Student: The target is a two-component system response regulator from unclassified Candidatus Omnitrophota: MEKKKILVIDDEVNVTSLVKTRLEFHNYYVVPCYTSKRGLEITIREKPDLILMDVMMPDINGYELCKELKANPKTRTVPVILFSAKESDKHKMHEKCMEVGAQDYILKPYEQKELLDKIEKIITKKR

The starting design is a 94-residue minibinder: GLIVRFTPNGASIEIKDKNGEVLLEIKIKMKNGSEIGDIELKINSDDKEKIKQFFKDLKEILEKYKELKKEYPPKRAFLLLMSNVQDAVVRFAN

Where do they meet?

Tutor: Every structure and outcome here comes from computation, with no assay behind it. The binder's first strand lays Val4 and Phe6 against target Asn14 and Leu18. Its second helix covers target Leu18, Thr21 and Phe25, hydrogen-bonds to target Arg22 and Gln112, and reaches the target's Pro109 to Glu111 loop. We call the best design so far the parent.

Student: If the starting binder acquires Phe6His + Leu79Gln, which way does binding move?

Tutor: Sharply downward, most likely, with no reliable bound arrangement. Phe6 rests on target Asn14 and Leu18, and Leu79 on target Thr21. Polar replacements probably suit that packing poorly.

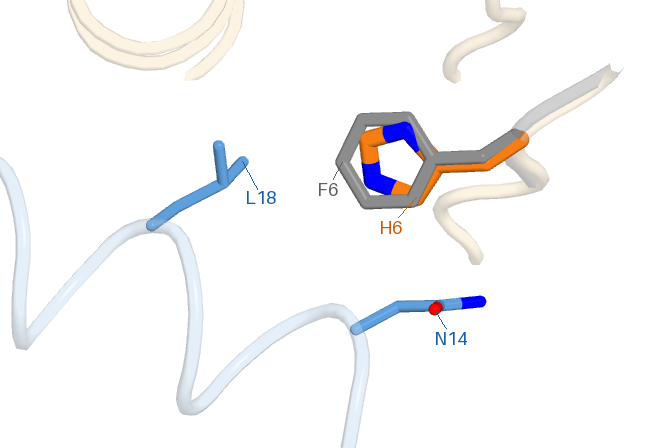
Phe6His overlaid on the parent's pose near target Asn14 and Leu18, with the old side chain gray, the new orange and target residues blue. Dashes in these pictures mark polar contacts in a single prediction; the text counts only contacts that most of the models share.

Student: Is the interaction reinforced by Lys29Phe + Asn84Asp?

Tutor: Yes, it is predicted to be, and both carry forward. In the second helix, Asn84's hydrogen bond to target Arg22 becomes a salt bridge. That charge pairing is the likelier cause, since strand position 29 makes no steady target contact.

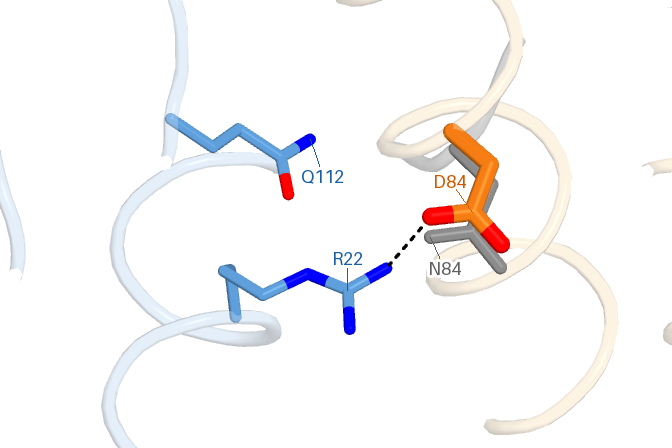
Asn84Asp with target Arg22 and Gln112.

Student: Does Asp17Asn + Arg76Phe make the binder less sticky?

Tutor: No, it is predicted to be stickier, and becomes the parent. In the second helix, Arg76 only grazes target Thr21, Glu24 and Phe25, whereas phenylalanine settles against all three, plausibly burying more nonpolar surface. Binder Arg91 also gains a salt bridge to target Glu111. Loop position 17 stays outside the interface.

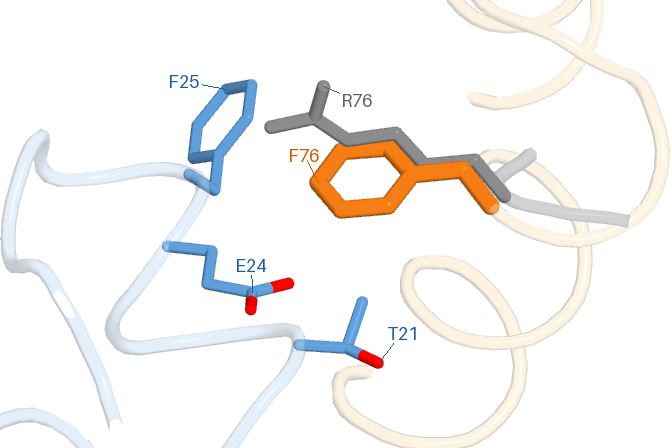
Arg76Phe with target Thr21, Glu24 and Phe25.

Student: Where would Phe6Gln + Gln86Met take binding?

Tutor: Far downward, in the prediction, leaving no dependable complex. Both original residues lean on target Leu18. Losing the aromatic ring there may be costly, though the substitutions aren't separated.

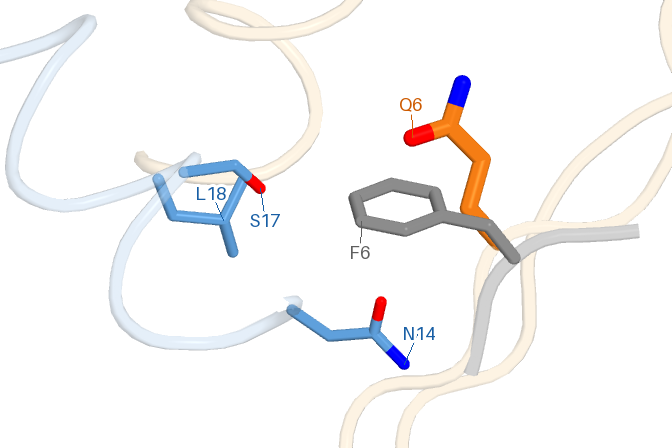
Phe6Gln overlaid on the parent's pose, with target Asn14, Ser17 and Leu18.

Student: Is Phe76Tyr + Leu80Gly likely to strengthen the interaction?

Tutor: No, it is predicted to be badly undermined, with placement uncertain. Leu80 contacts target Thr21, Arg22 and Phe25; glycine removes its side chain and tends to destabilize helices. Tyr76's added hydroxyl can't be judged separately.

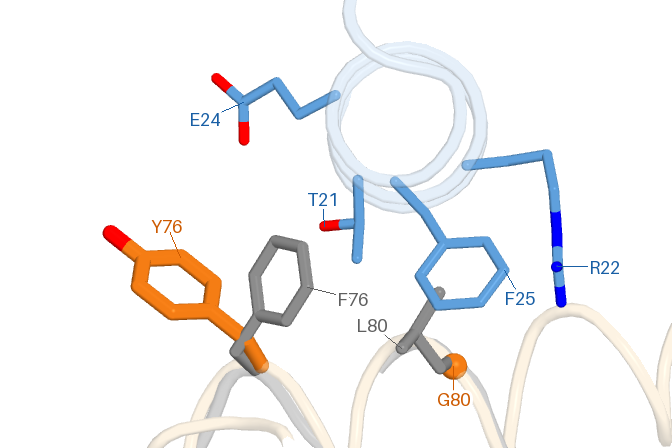
Phe76Tyr + Leu80Gly overlaid on the parent's pose, with target Thr21, Arg22, Glu24 and Phe25.

Student: Is the binder less sticky with Phe6Asn + Leu79Ile + Asp87Asn + Arg91Lys?

Tutor: Yes, far less by prediction, and no convincing complex emerges. These substitutions alter residues covering target Leu18, along with Asp87, which hydrogen-bonds to target Gln112's backbone, and Arg91, which pairs with target Glu111. Any could contribute.

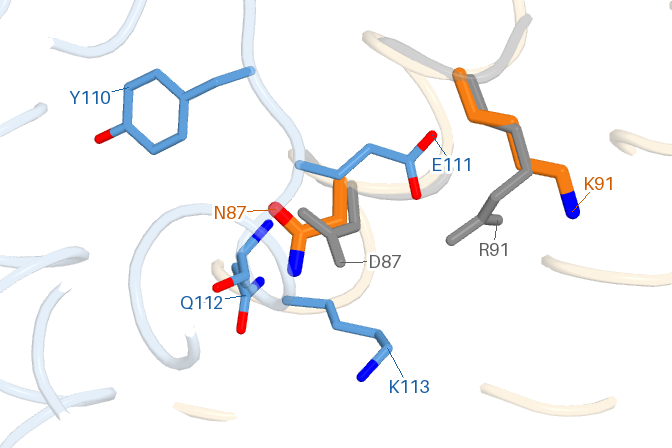
Asp87Asn + Arg91Lys overlaid on the parent's pose, with target Tyr110 through Lys113.

Student: Suppose the parent acquires Val4Ala + Phe55Lys + Phe76Asp + Arg91Lys. Which direction then?

Tutor: Steeply downward, the prediction says, without a trustworthy fit. Alanine offers less than Val4 to target Asn14, Val15 and Leu18, while Asp76 would put negative charge near target Glu24. Arg91's salt bridge is also at stake; Phe55 has no steady target contact.

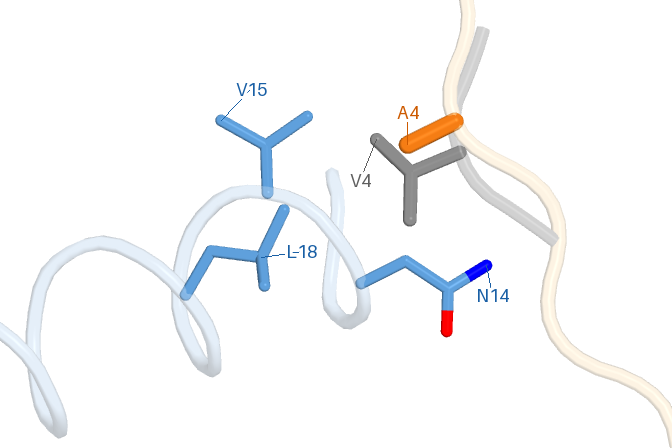
Val4Ala with target Asn14, Val15 and Leu18.

Student: Does just Leu79Ile + Arg91Lys reinforce the interaction?

Tutor: No, modelled binding is greatly undermined, conservative as they look. Ile79 still meets target Leu18 and Thr21, but Lys91 loses the salt bridge to target Glu111, and binder Met82 loses contact with target Leu18. Lysine's shorter reach or isoleucine's branching could be responsible.

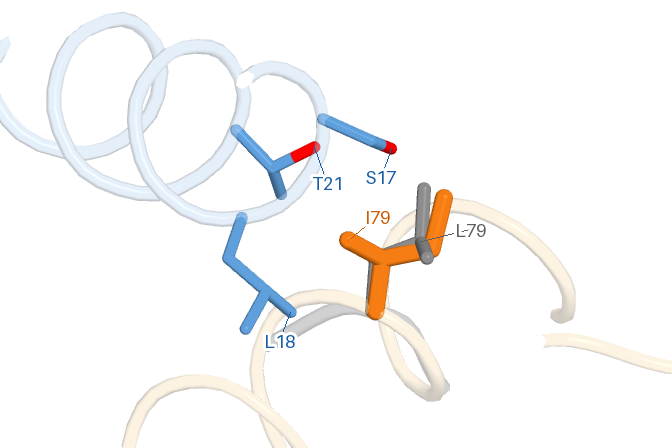
Leu79Ile with target Ser17, Leu18 and Thr21.

Student: Does Leu79Tyr + Asn94Arg cost any stickiness?

Tutor: No, it is computed to be about equally sticky, so the parent stays. Tyr79 adds contact with target Ser17. Terminal Arg94, unlike the loosely engaged asparagine, hydrogen-bonds to target Pro109's backbone and forms salt bridges with target Glu111 and Glu114. The extra contacts bring no evident net benefit.

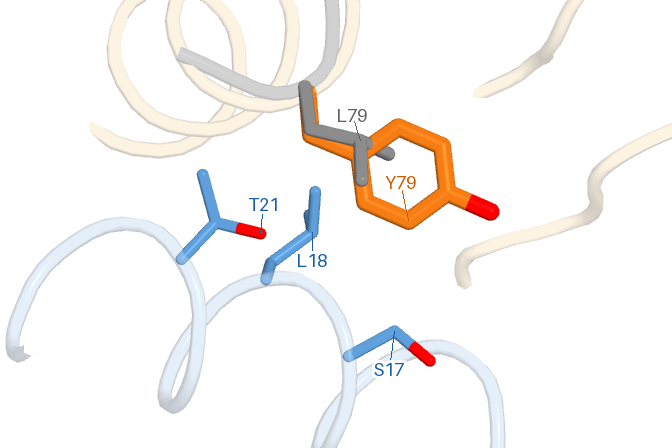
Leu79Tyr with target Ser17, Leu18 and Thr21.

Student: Which way does binding go with Ala11Gly + Gly37Ala + Phe55Lys + Glu67Lys?

Tutor: Upward, as modelled, and all four join the parent. Positions 11 and 37 lie in strands, 55 and 67 in the first helix. None steadily touches the target before or after, so contacts don't explain the gain.

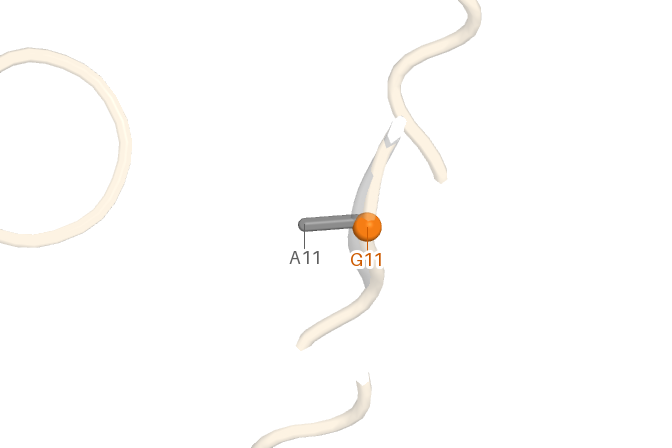
Ala11Gly, with no target residue near enough to draw.

Student: Would Phe6Ile + Phe76Asp reinforce the interaction?

Tutor: No, expect it to be severely undermined. Ile6 hydrogen-bonds through its backbone to target Asn14 but loses target Leu18. Asp76 gives up target Glu24 and Phe25 and merely brushes Thr21. Binder Ser83 also loses its hydrogen bonds to target Gln112. Reduced nonpolar packing at both sites is a plausible cause.

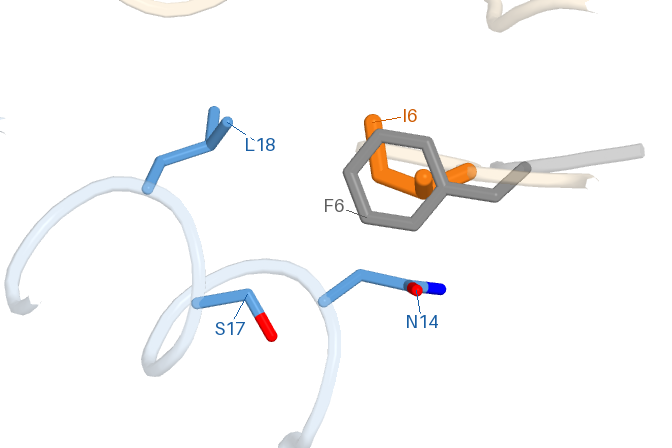
Phe6Ile with target Asn14, Ser17 and Leu18.

Student: With Arg5Tyr + Phe76Leu + Gln86Glu + Asp87Glu, is the binder less sticky?

Tutor: Yes, predicted stickiness falls a long way, and docking is uncertain. Arg5 hardly reaches target Asn14. Leucine removes Phe76's ring, Glu86 would bring charge against target Leu18, and Glu87 lengthens an acid near target Glu111. Their shares are unresolved.

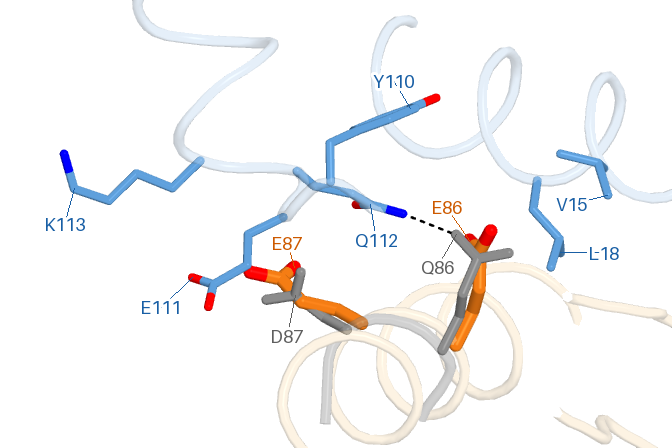
Gln86Glu + Asp87Glu with target Val15, Leu18 and Tyr110 through Lys113.

Student: And the direction with Arg5Lys + Asp87Glu?

Tutor: Downward, by prediction. Position 5 remains marginal, and Glu87 keeps aspartate's contacts with target Glu111 and Gln112. Binder Arg91, however, stops packing against target Glu111, perhaps disturbed by the longer acid one helical turn away.

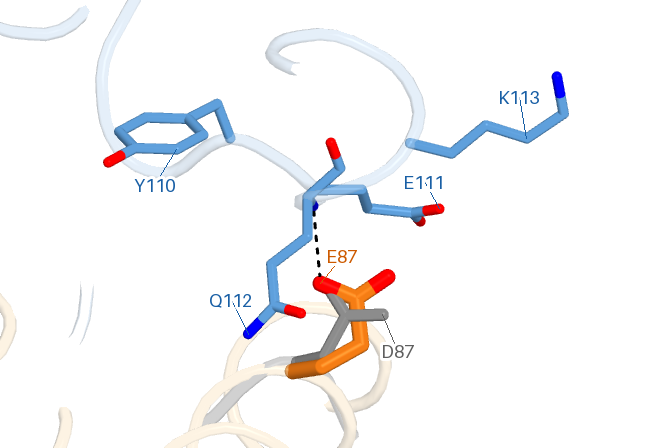
Asp87Glu with target Tyr110 through Lys113.

Student: Is the interaction strengthened by Phe76Ile + Ser83Thr + Gln86Leu + Asn94Leu?

Tutor: No, it is computed to be much weaker, with no clear binding mode. The second helix loses Phe76's ring, gains a methyl where Ser83 hydrogen-bonds to target Arg22 and Gln112, and changes a contact with target Leu18. These seem likelier causes than peripheral position 94.

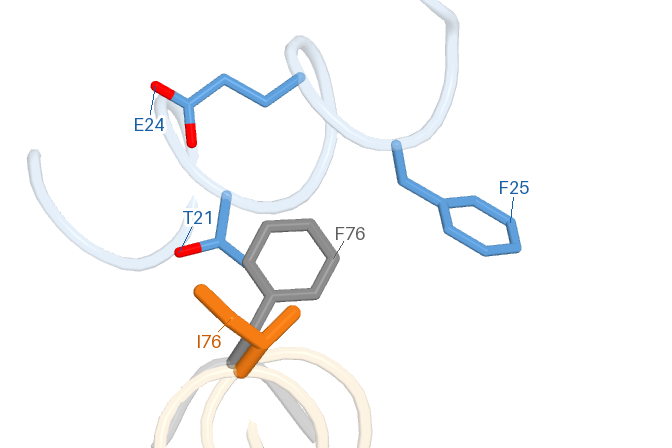
Phe76Ile overlaid on the parent's pose, with target Thr21, Glu24 and Phe25.

Student: Does stickiness drop with Ile15Met + Lys64Glu?

Tutor: No, it is predicted to stay about level, and neither is kept. Strand residue 15 goes from skimming target Pro109 to resting against it, and Glu64 removes a positive charge near target Arg22. Binder Ser83 loses its hydrogen bonds to target Gln112, possibly offsetting those changes.

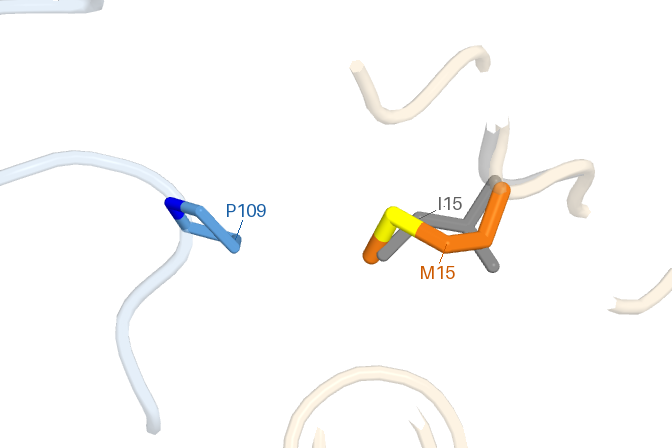
Ile15Met with target Pro109.

Student: How would binding move with Val4Asp + Phe6Tyr + Leu80Ile + Asn94Leu?

Tutor: Strongly downward is the expectation, with no credible placement. Asp4 would bury a charge against target Val15 and Leu18. Tyr6 and Ile80 also reshape packing residues, so aspartate can't take all the blame.

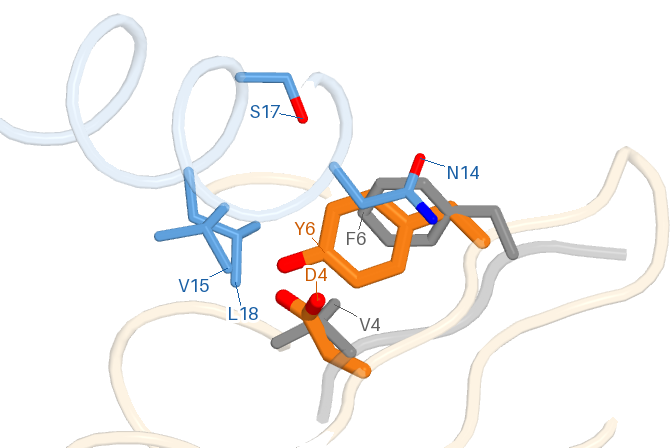
Val4Asp + Phe6Tyr overlaid on the parent's pose, with target Asn14, Val15, Ser17 and Leu18.

Student: Might Leu68Lys + Ser83His reinforce the interaction?

Tutor: No, it is predicted to suffer heavily, leaving the complex unresolved. Histidine may be too bulky for serine's place by target Arg22 and Gln112. Leu68 scarcely meets target Phe25, but a charge there might disturb the binder's own packing.

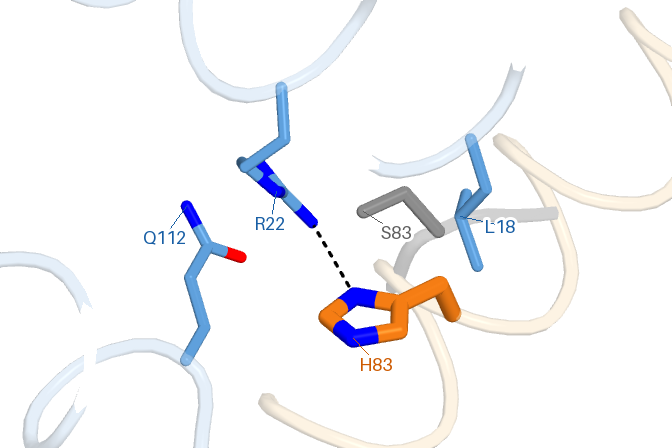
Ser83His with target Leu18, Arg22 and Gln112.

Student: Does Phe6Asn + Gln86Met leave the binder less sticky?

Tutor: Yes, less sticky as modelled. Met86 preserves contact with target Leu18, whereas Asn6 loses it and only just reaches target Asn14. That suggests the missing ring matters.

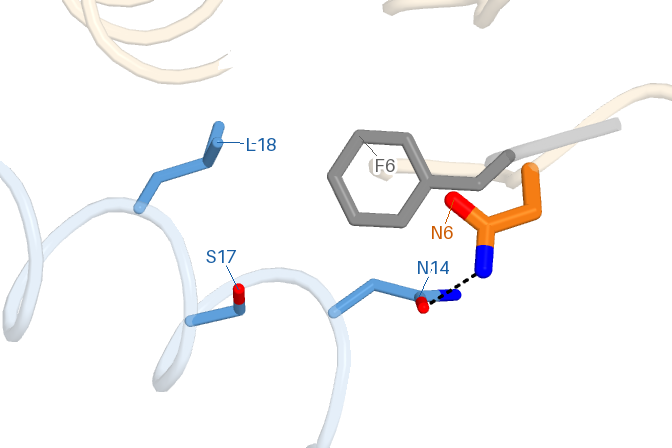
Phe6Asn with target Asn14, Ser17 and Leu18.

Student: Which design is best overall?

Tutor: The one carrying Ala11Gly + Asp17Asn + Lys29Phe + Gly37Ala + Phe55Lys + Glu67Lys + Arg76Phe + Asn84Asp. Its modelled interface is confident, and it is predicted to bind far better than the start: GLIVRFTPNGGSIEIKNKNGEVLLEIKIFMKNGSEIADIELKINSDDKEKIKQFKKDLKEILEKYKKLKKEYPPKFAFLLLMSDVQDAVVRFAN

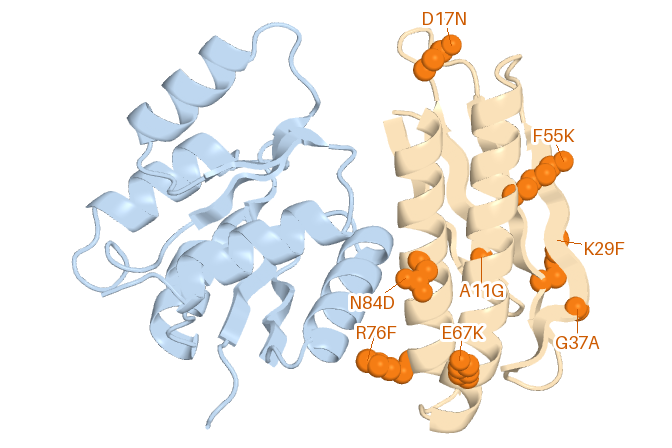
The final complex, target pale blue and binder pale orange, with side chains that differ from the start as orange spheres.

Student: What does this target want from a binder?

Tutor: The predictions favor nonpolar cover on its helical face: binder Val4, Phe6, Leu79 and Met82 around target Leu18, and binder Phe76 and Leu80 over target Thr21 and Phe25. Beside that, they favor well-placed polar partners: binder Asp84 for target Arg22, a small Ser83 for target Arg22 and Gln112, Asp87 for target Gln112's backbone, and Arg91 by target Glu111.

They disfavor replacing the phenylalanines at 6 and 76, putting acids on the nonpolar patches, enlarging Ser83, or assuming that similar side chains are interchangeable. Because the substitutions come in groups, each preference remains an inference.